# Nanobody substitutions against UPF0235 protein A2505_02825

The target is the bacterial UPF0235 protein A2505_02825.

Target sequence: MTYLREQADGASVRLSIHVQPKASRTRLAGLHGEALKLCLTSPPVDGKANAAVIKFFAKLFKIPRAAVILTSGEASRDKRLILAGISAAQAEAVLRPLLNPKLTPHADHEAY

Starting nanobody, numbered sequentially along the chain: EVQLVESGGGLVQAGGSLRLSCVASGITLENHATAWYRQPPGNERDWVATIYRGFTLYADSVKGRFTVSRDNAKNTLYLQMNSLEPEDTATYYCWDQISNIWGQGTLVTVSS

Computed backbone of the complex, before any changes:
Amino acid sequence: MTYLREQADGASVRLSIHVQPKASRTRLAGLHGEALKLCLTSPPVDGKANAAVIKFFAKLFKIPRAAVILTSGEASRDKRLILAGISAAQAEAVLRPLLNPKLTPHADHEAY
Amino acid sequence: EVQLVESGGGLVQAGGSLRLSCVASGITLENHATAWYRQPPGNERDWVATIYRGFTLYADSVKGRFTVSRDNAKNTLYLQMNSLEPEDTATYYCWDQISNIWGQGTLVTVSS
């Protein structure tokens, strides 16, 4: 998967994210190039987008916000995150159904 | 009031070592994702390393040369920089992800 890369420790994963701010609702909206496209309702000011990205993935993976670690794109729509304590297999299991709605007829995160 | 204060920067010859410190007040770093960033002259700020509890993460350019650590009793974040290269010349900042607070920076100059 192009948006997801297992880290050398085998216990964390990197996600590549493209943020679409000022959307009508917060949701994963498929891919933008090789990145996950994340629509946010937040305006792109004063780190609000970063906080919203962190909150979204923390909730999605049921981990503390501190475990969603921003490593690239602090001031950019193109961001990279590390999910501490989440393996690539765990991340794929969570994300794959959300990116292929035909396999998940009732995907809660697409409704938000 | 949350404050982060970096120190330990200076002039060093290539191949040398420096240890940077970041003392925090107004927050307890123990369960925070806290990071080092650097800004080379005339360039954007780049992620260097992050520590979160037992997890340490490094940019590819510094792996094997830099070590991030934290002393919880002193509420202090450290960056041990070894095998320094001229390309490591930058102002180094510490950043607390939860509070979104940056330090003032400490300048590291690596001469050839």

All structures and effects described here are computed predictions, with no binding measurements behind them.

## Design 1: Y52W

Q: The binder's Tyr52, in CDR2, rests against Ala66 and Ala67 in a target helix. What happens when it becomes tryptophan?

A: The substitution is expected to reduce affinity sharply, so the starting sequence remains the working design. The variant cannot be placed reliably on the target. The larger indole ring may not fit the space beside these alanines.

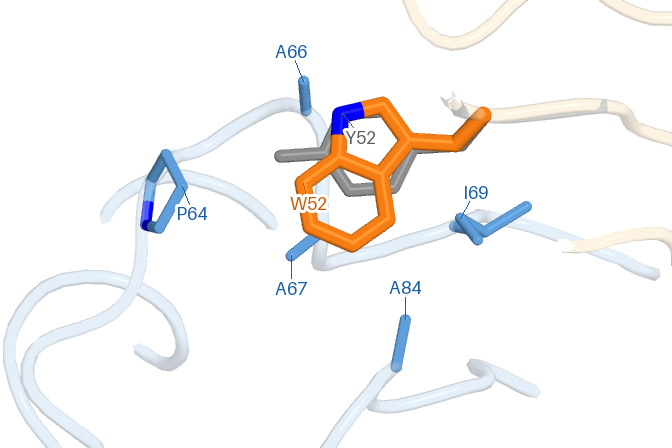
Y52W near target Ala66, Ala67, Ile69 and Ala84, with the old side chain in gray, the new one in orange and target residues in blue. Here and below, any dashes link polar atoms that lie close in one sampled model; the text follows the consensus of the predictions, so the two can differ.

## Design 2: H32R

Q: His32, in the binder's CDR1, makes no consistent contact with the target. How does arginine fare there?

A: H32R is expected to enhance affinity and joins the working design. Arg32 only grazes target Ala66, while the binder's framework Tyr37 picks up a contact with target Glu74. The nanobody may settle a little differently, but the contacts at position 32 do not explain the gain.

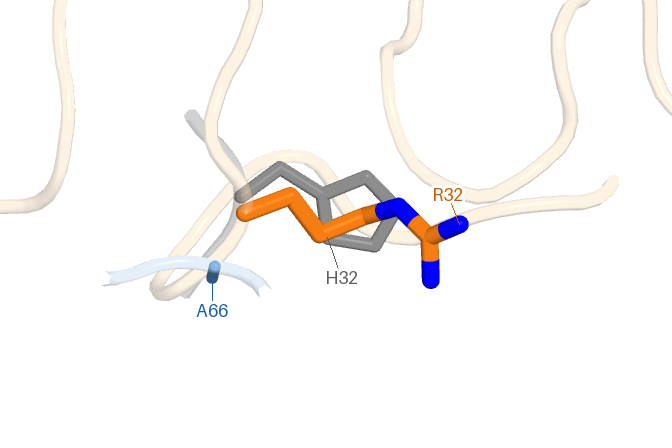
H32R shown with target Ala66.

## Design 3: L57N

Q: The binder's Leu57, in CDR2, lies against Ile69 and Ile82, both on target strands. What does asparagine do in its place?

A: A large reduction in affinity is expected, and Leu57 stays. No dependable binding mode emerges. Asparagine is close to leucine in size but polar, and the isoleucine side chains offer its amide no hydrogen bonds, so the likely cost is lost hydrophobic packing.

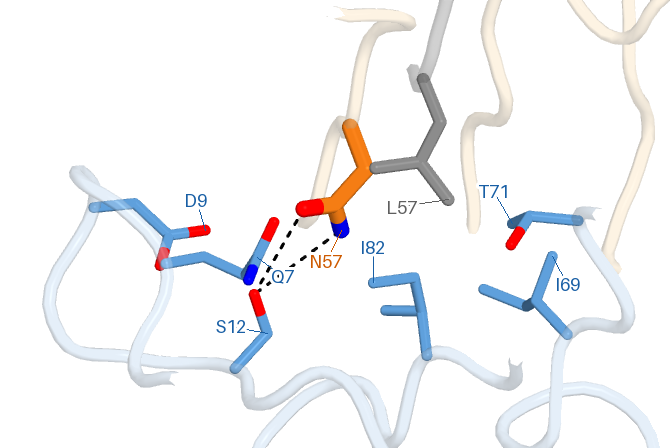
L57N with target residues including Ser12, Ile69, Thr71 and Ile82.

## Design 4: N31D

Q: Asn31, in the binder's CDR1, brushes target Ala66. What is the effect of introducing a negative charge with aspartate?

A: Affinity is expected to stay about the same, and the substitution is not kept. Asp31 makes the same marginal contact. The position probably lies too far out on the rim for this charge to matter.

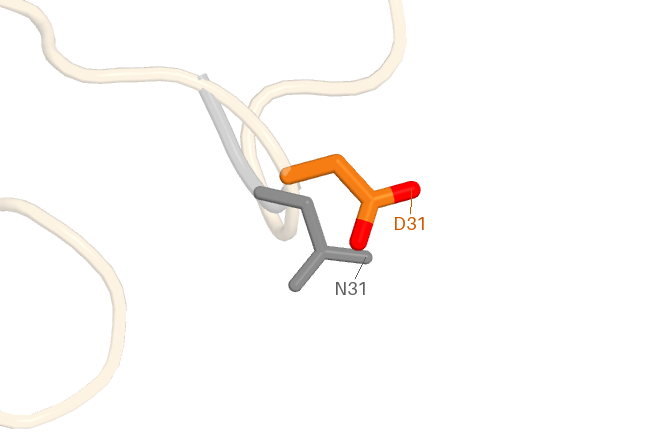
N31D, with no target residue near enough to be drawn.

## Design 5: I98S

Q: The binder's Ile98, in CDR3, leans on Arg65 in a target helix. What follows from swapping it for a small, polar serine?

A: Little change in affinity is expected, so the working design keeps Ile98. Ser98 has no persistent partner on the target, which suggests that the contact with Arg65 contributes little overall.

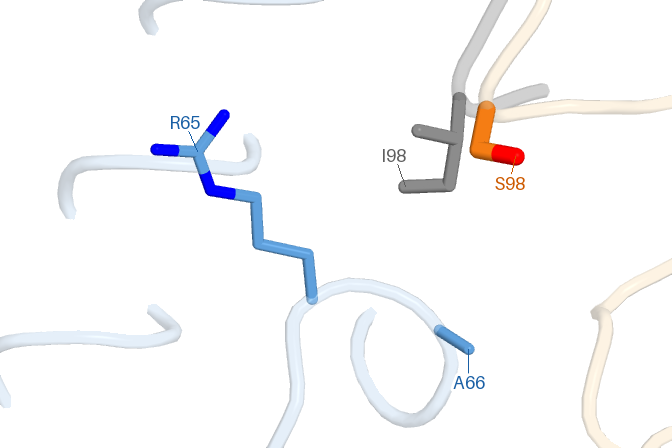
I98S beside target Arg65 and Ala66.

## Design 6: R32S

Q: The binder's Arg32 makes glancing contact with target Ala66. How does serine compare at this CDR1 position?

A: R32S is expected to leave affinity essentially unchanged, and Arg32 is retained. Serine skims Ala66 much as arginine does. The earlier gain from replacing histidine therefore seems to require neither a positive charge nor a long side chain.

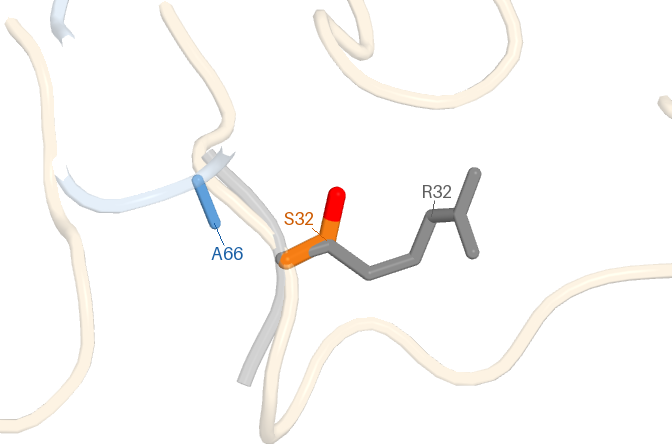
R32S shown with target Ala66.

## Design 7: Q97Y

Q: Gln97, in the binder's CDR3, contacts the target's helical Ile54 and hydrogen-bonds to the backbone of strand residues Val68 and Leu70. What happens with tyrosine here?

A: Affinity is expected to fall steeply, and Gln97 stays. The model finds no convincing complex. A glutamine amide can both donate and accept hydrogen bonds, which suits an exposed strand edge, and a rigid phenol probably cannot reproduce that geometry.

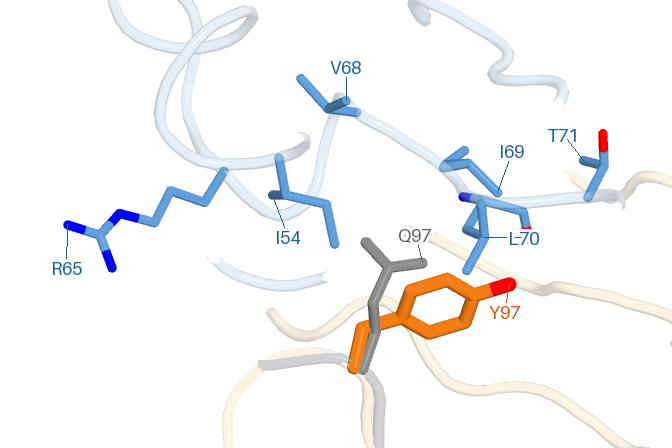
Q97Y, with the variant laid onto the earlier design's pose, near target Ile54, Val68 and Leu70.

## Design 8: Y52F

Q: In the working design, the binder's Tyr52 touches target Ala66, Ala67, Ile69 and Ala84. What does removing its hydroxyl do?

A: This is expected to reduce affinity greatly, so tyrosine is kept. Phe52 still meets Ala66 and Ala67 but loses Ile69 and Ala84, and the binder's Tyr37 parts from target Glu74. The hydroxyl may help seat the ring, although no hydrogen bond from it is identified. Together with Y52W, this suggests that an aromatic ring alone is not enough.

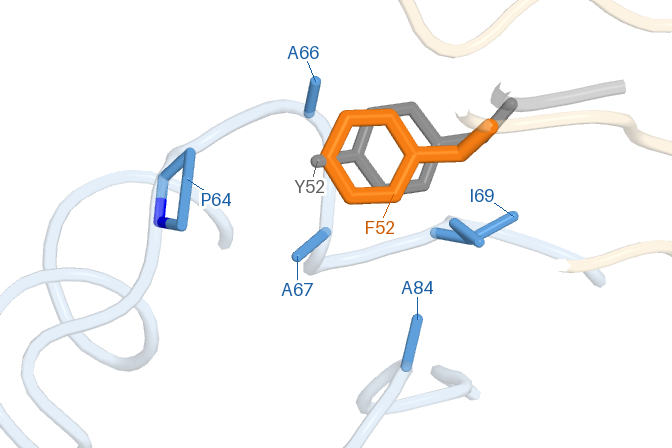
Y52F near target Ala66, Ala67, Ile69 and Ala84.

## Design 9: F55R

Q: The binder's Phe55, in CDR2, covers target Ser12, Ile69, Ile82 and Ala84. How does the design respond to arginine at this position?

A: F55R is expected to reduce affinity substantially and is set aside. The variant's placement on the target becomes uncertain. This patch is mostly nonpolar, so a flexible, charged side chain is probably a poor replacement for a flat hydrophobic ring.

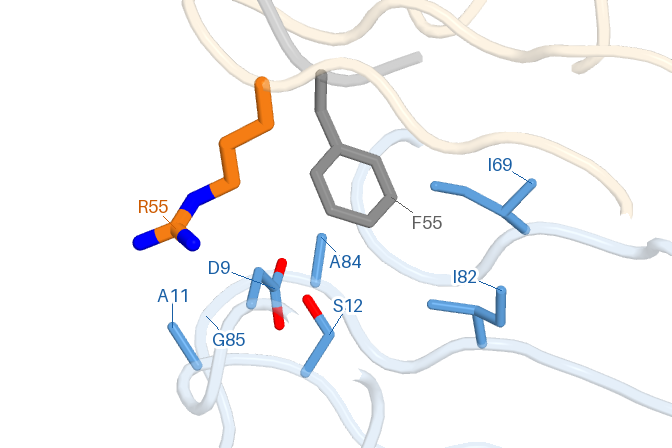
F55R with target residues including Ser12, Ile69, Ile82 and Ala84.

## Design 10: W95V

Q: Trp95, in the binder's CDR3, touches target Leu70 only lightly in the working design. What is the result of changing it to valine?

A: The expected result is a steep drop in affinity, and Trp95 remains. No credible docking arrangement is found. So light a contact does not account for so large an effect, but the indole may also support neighboring binder residues that face the target.

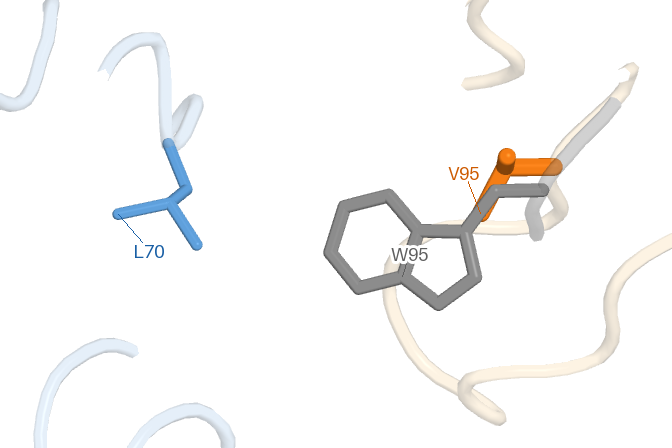
W95V beside target Leu70.

## Design 11: A33Y

Q: The binder's Ala33, in CDR1, sits against target Ala66. What happens when its methyl group gives way to a tyrosine side chain?

A: Affinity is expected to be greatly reduced, so Ala33 stays. The model no longer settles on a bound arrangement. Contact between alanines implies that the backbones approach closely, probably leaving no room for a ring.

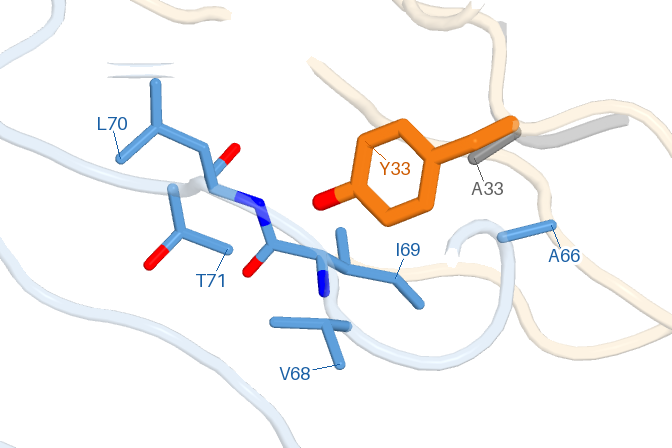
A33Y, with the variant laid onto the earlier design's pose, near target Ala66, Val68, Ile69 and Leu70.

## Design 12: Q97E

Q: The binder's Gln97 lies against target Ile54 and bonds to the backbone of Val68 and Leu70. How does glutamate, with almost the same shape, perform?

A: Q97E is expected to reduce affinity severely and is dropped. It yields no trustworthy complex. Glutamate's carboxylate cannot donate a hydrogen bond to a backbone carbonyl, and it would bring a charge close to Ile54. Shape alone appears insufficient here.

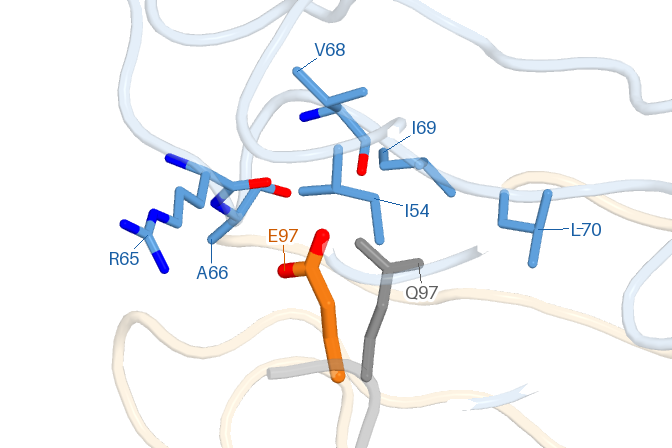
Q97E, with the variant laid onto the earlier design's pose, near target Ile54, Arg65, Val68 and Leu70.

## Design 13: Q97V

Q: The binder's Gln97 combines nonpolar contact at target Ile54 with hydrogen bonding to Val68 and Leu70. What does a purely hydrophobic valine do?

A: A major loss of affinity is expected, leaving the working design as it is. The binding mode is unresolved. Valine's short side chain cannot form hydrogen bonds, and any packing it offers Ile54 seems unable to compensate.

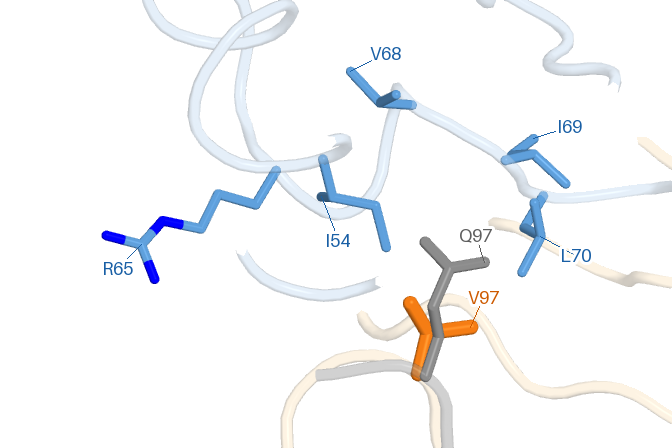
Q97V, with the variant laid onto the earlier design's pose, near target Ile54, Val68 and Leu70.

## Design 14: I98A

Q: The binder's Ile98 rests against target Arg65. What is the effect of trimming this CDR3 residue to alanine?

A: The substitution is expected to enhance affinity, and it joins H32R in the working design. Ala98 has no lasting target contact, and the binder's Tyr37 loses its contact with target Glu74. Serine also gives up Arg65, yet brings no predicted gain, so the contacts do not explain this result. Alanine may simply suit the loop's conformation better.

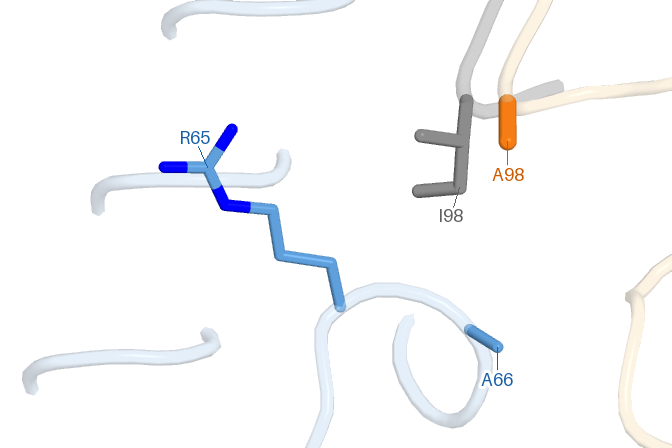
I98A beside target Arg65 and Ala66.

## Design 15: L57F

Q: The binder's Leu57 contacts target Ile69 and Ile82. How does phenylalanine fare at this CDR2 position?

A: L57F is expected to enhance affinity greatly and is carried forward. Phe57 keeps both isoleucines and also reaches target Ser12 and Ala84. Nearby, the binder's Phe55 gains target Gly85, while Tyr52 lets go of Ile69. The broader ring probably covers this largely nonpolar surface more fully, which fits the predicted loss with polar asparagine.

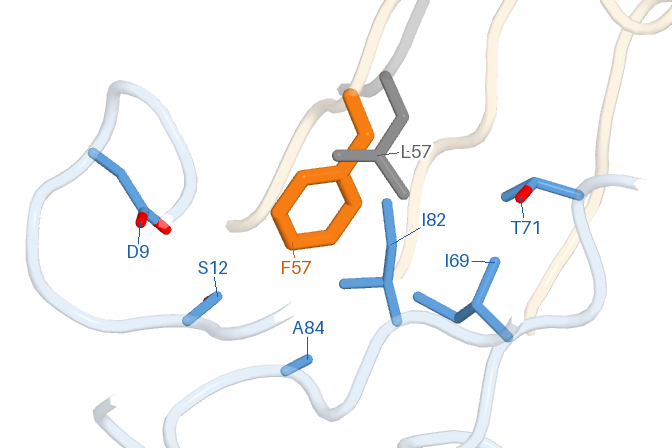
L57F with target residues including Ser12, Ile69, Ile82 and Ala84.

## Design 16: Q97W

Q: In the updated working design, the binder's Gln97 still contacts target Ile54 and hydrogen-bonds to the backbone of Val68 and Leu70. What happens with tryptophan?

A: Affinity is expected to drop sharply, so glutamine is retained. The model cannot position this variant with any certainty. The bulky indole can donate a hydrogen bond but is a poor acceptor. Like tyrosine, glutamate and valine, it probably cannot match the amide's fit to the target strand.

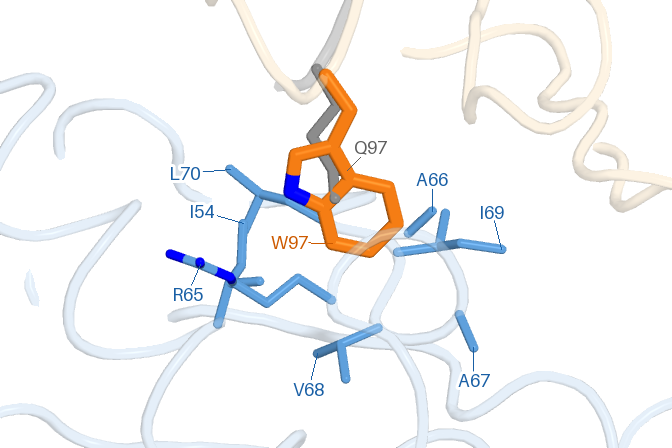
Q97W, with the variant laid onto the earlier design's pose, near target Ile54, Val68 and Leu70.

## The final design: H32R+L57F+I98A

The best design overall carries H32R+L57F+I98A and is expected to have much higher affinity than the starting nanobody. Its interface is predicted with confidence and includes a salt bridge between the binder's framework Asp60 and target Arg5.

Final sequence: EVQLVESGGGLVQAGGSLRLSCVASGITLENRATAWYRQPPGNERDWVATIYRGFTFYADSVKGRFTVSRDNAKNTLYLQMNSLEPEDTATYYCWDQASNIWGQGTLVTVSS

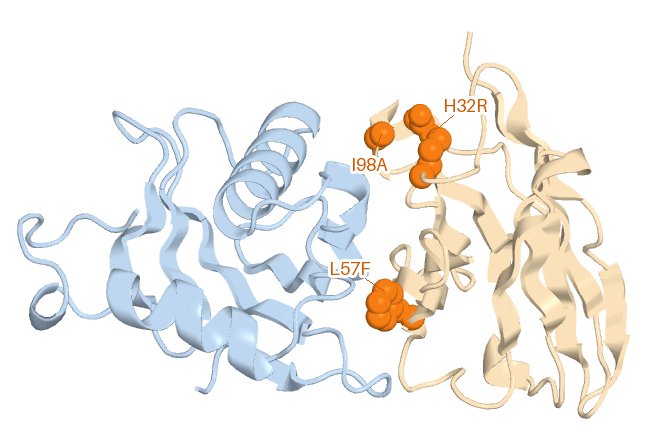
The whole final complex, with the target in pale blue, the binder in pale orange and the side chains that differ from the start as orange spheres.

## What this target wants from a binder

The predictions favor hydrophobic cover for the target surface around Ile69, Ile82 and Ala84. Phenylalanines at binder positions 55 and 57 provide it, whereas arginine at 55 and asparagine at 57 are strongly disfavored.

Against the target strand, they favor glutamine at binder position 97, hydrogen-bonding to the backbone of Val68 and Leu70. Aromatic, acidic and short hydrophobic replacements are all expected to reduce affinity sharply. Binder Trp95, beside Leu70, is also worth keeping despite its modest contact.

At the target's Ala66 and Ala67, the fit appears exacting. The predictions prefer a small alanine to tyrosine at binder position 33, and tyrosine to either phenylalanine or tryptophan at 52. Binder Trp47, Thr50 and Asp60 meet target Thr71, Ile69 and Arg5, respectively, but their importance is untested.

The rim is more forgiving. Binder position 31 accepts asparagine or aspartate, position 32 does better with arginine or serine than with histidine, and position 98 favors alanine, with no apparent need to touch target Arg65.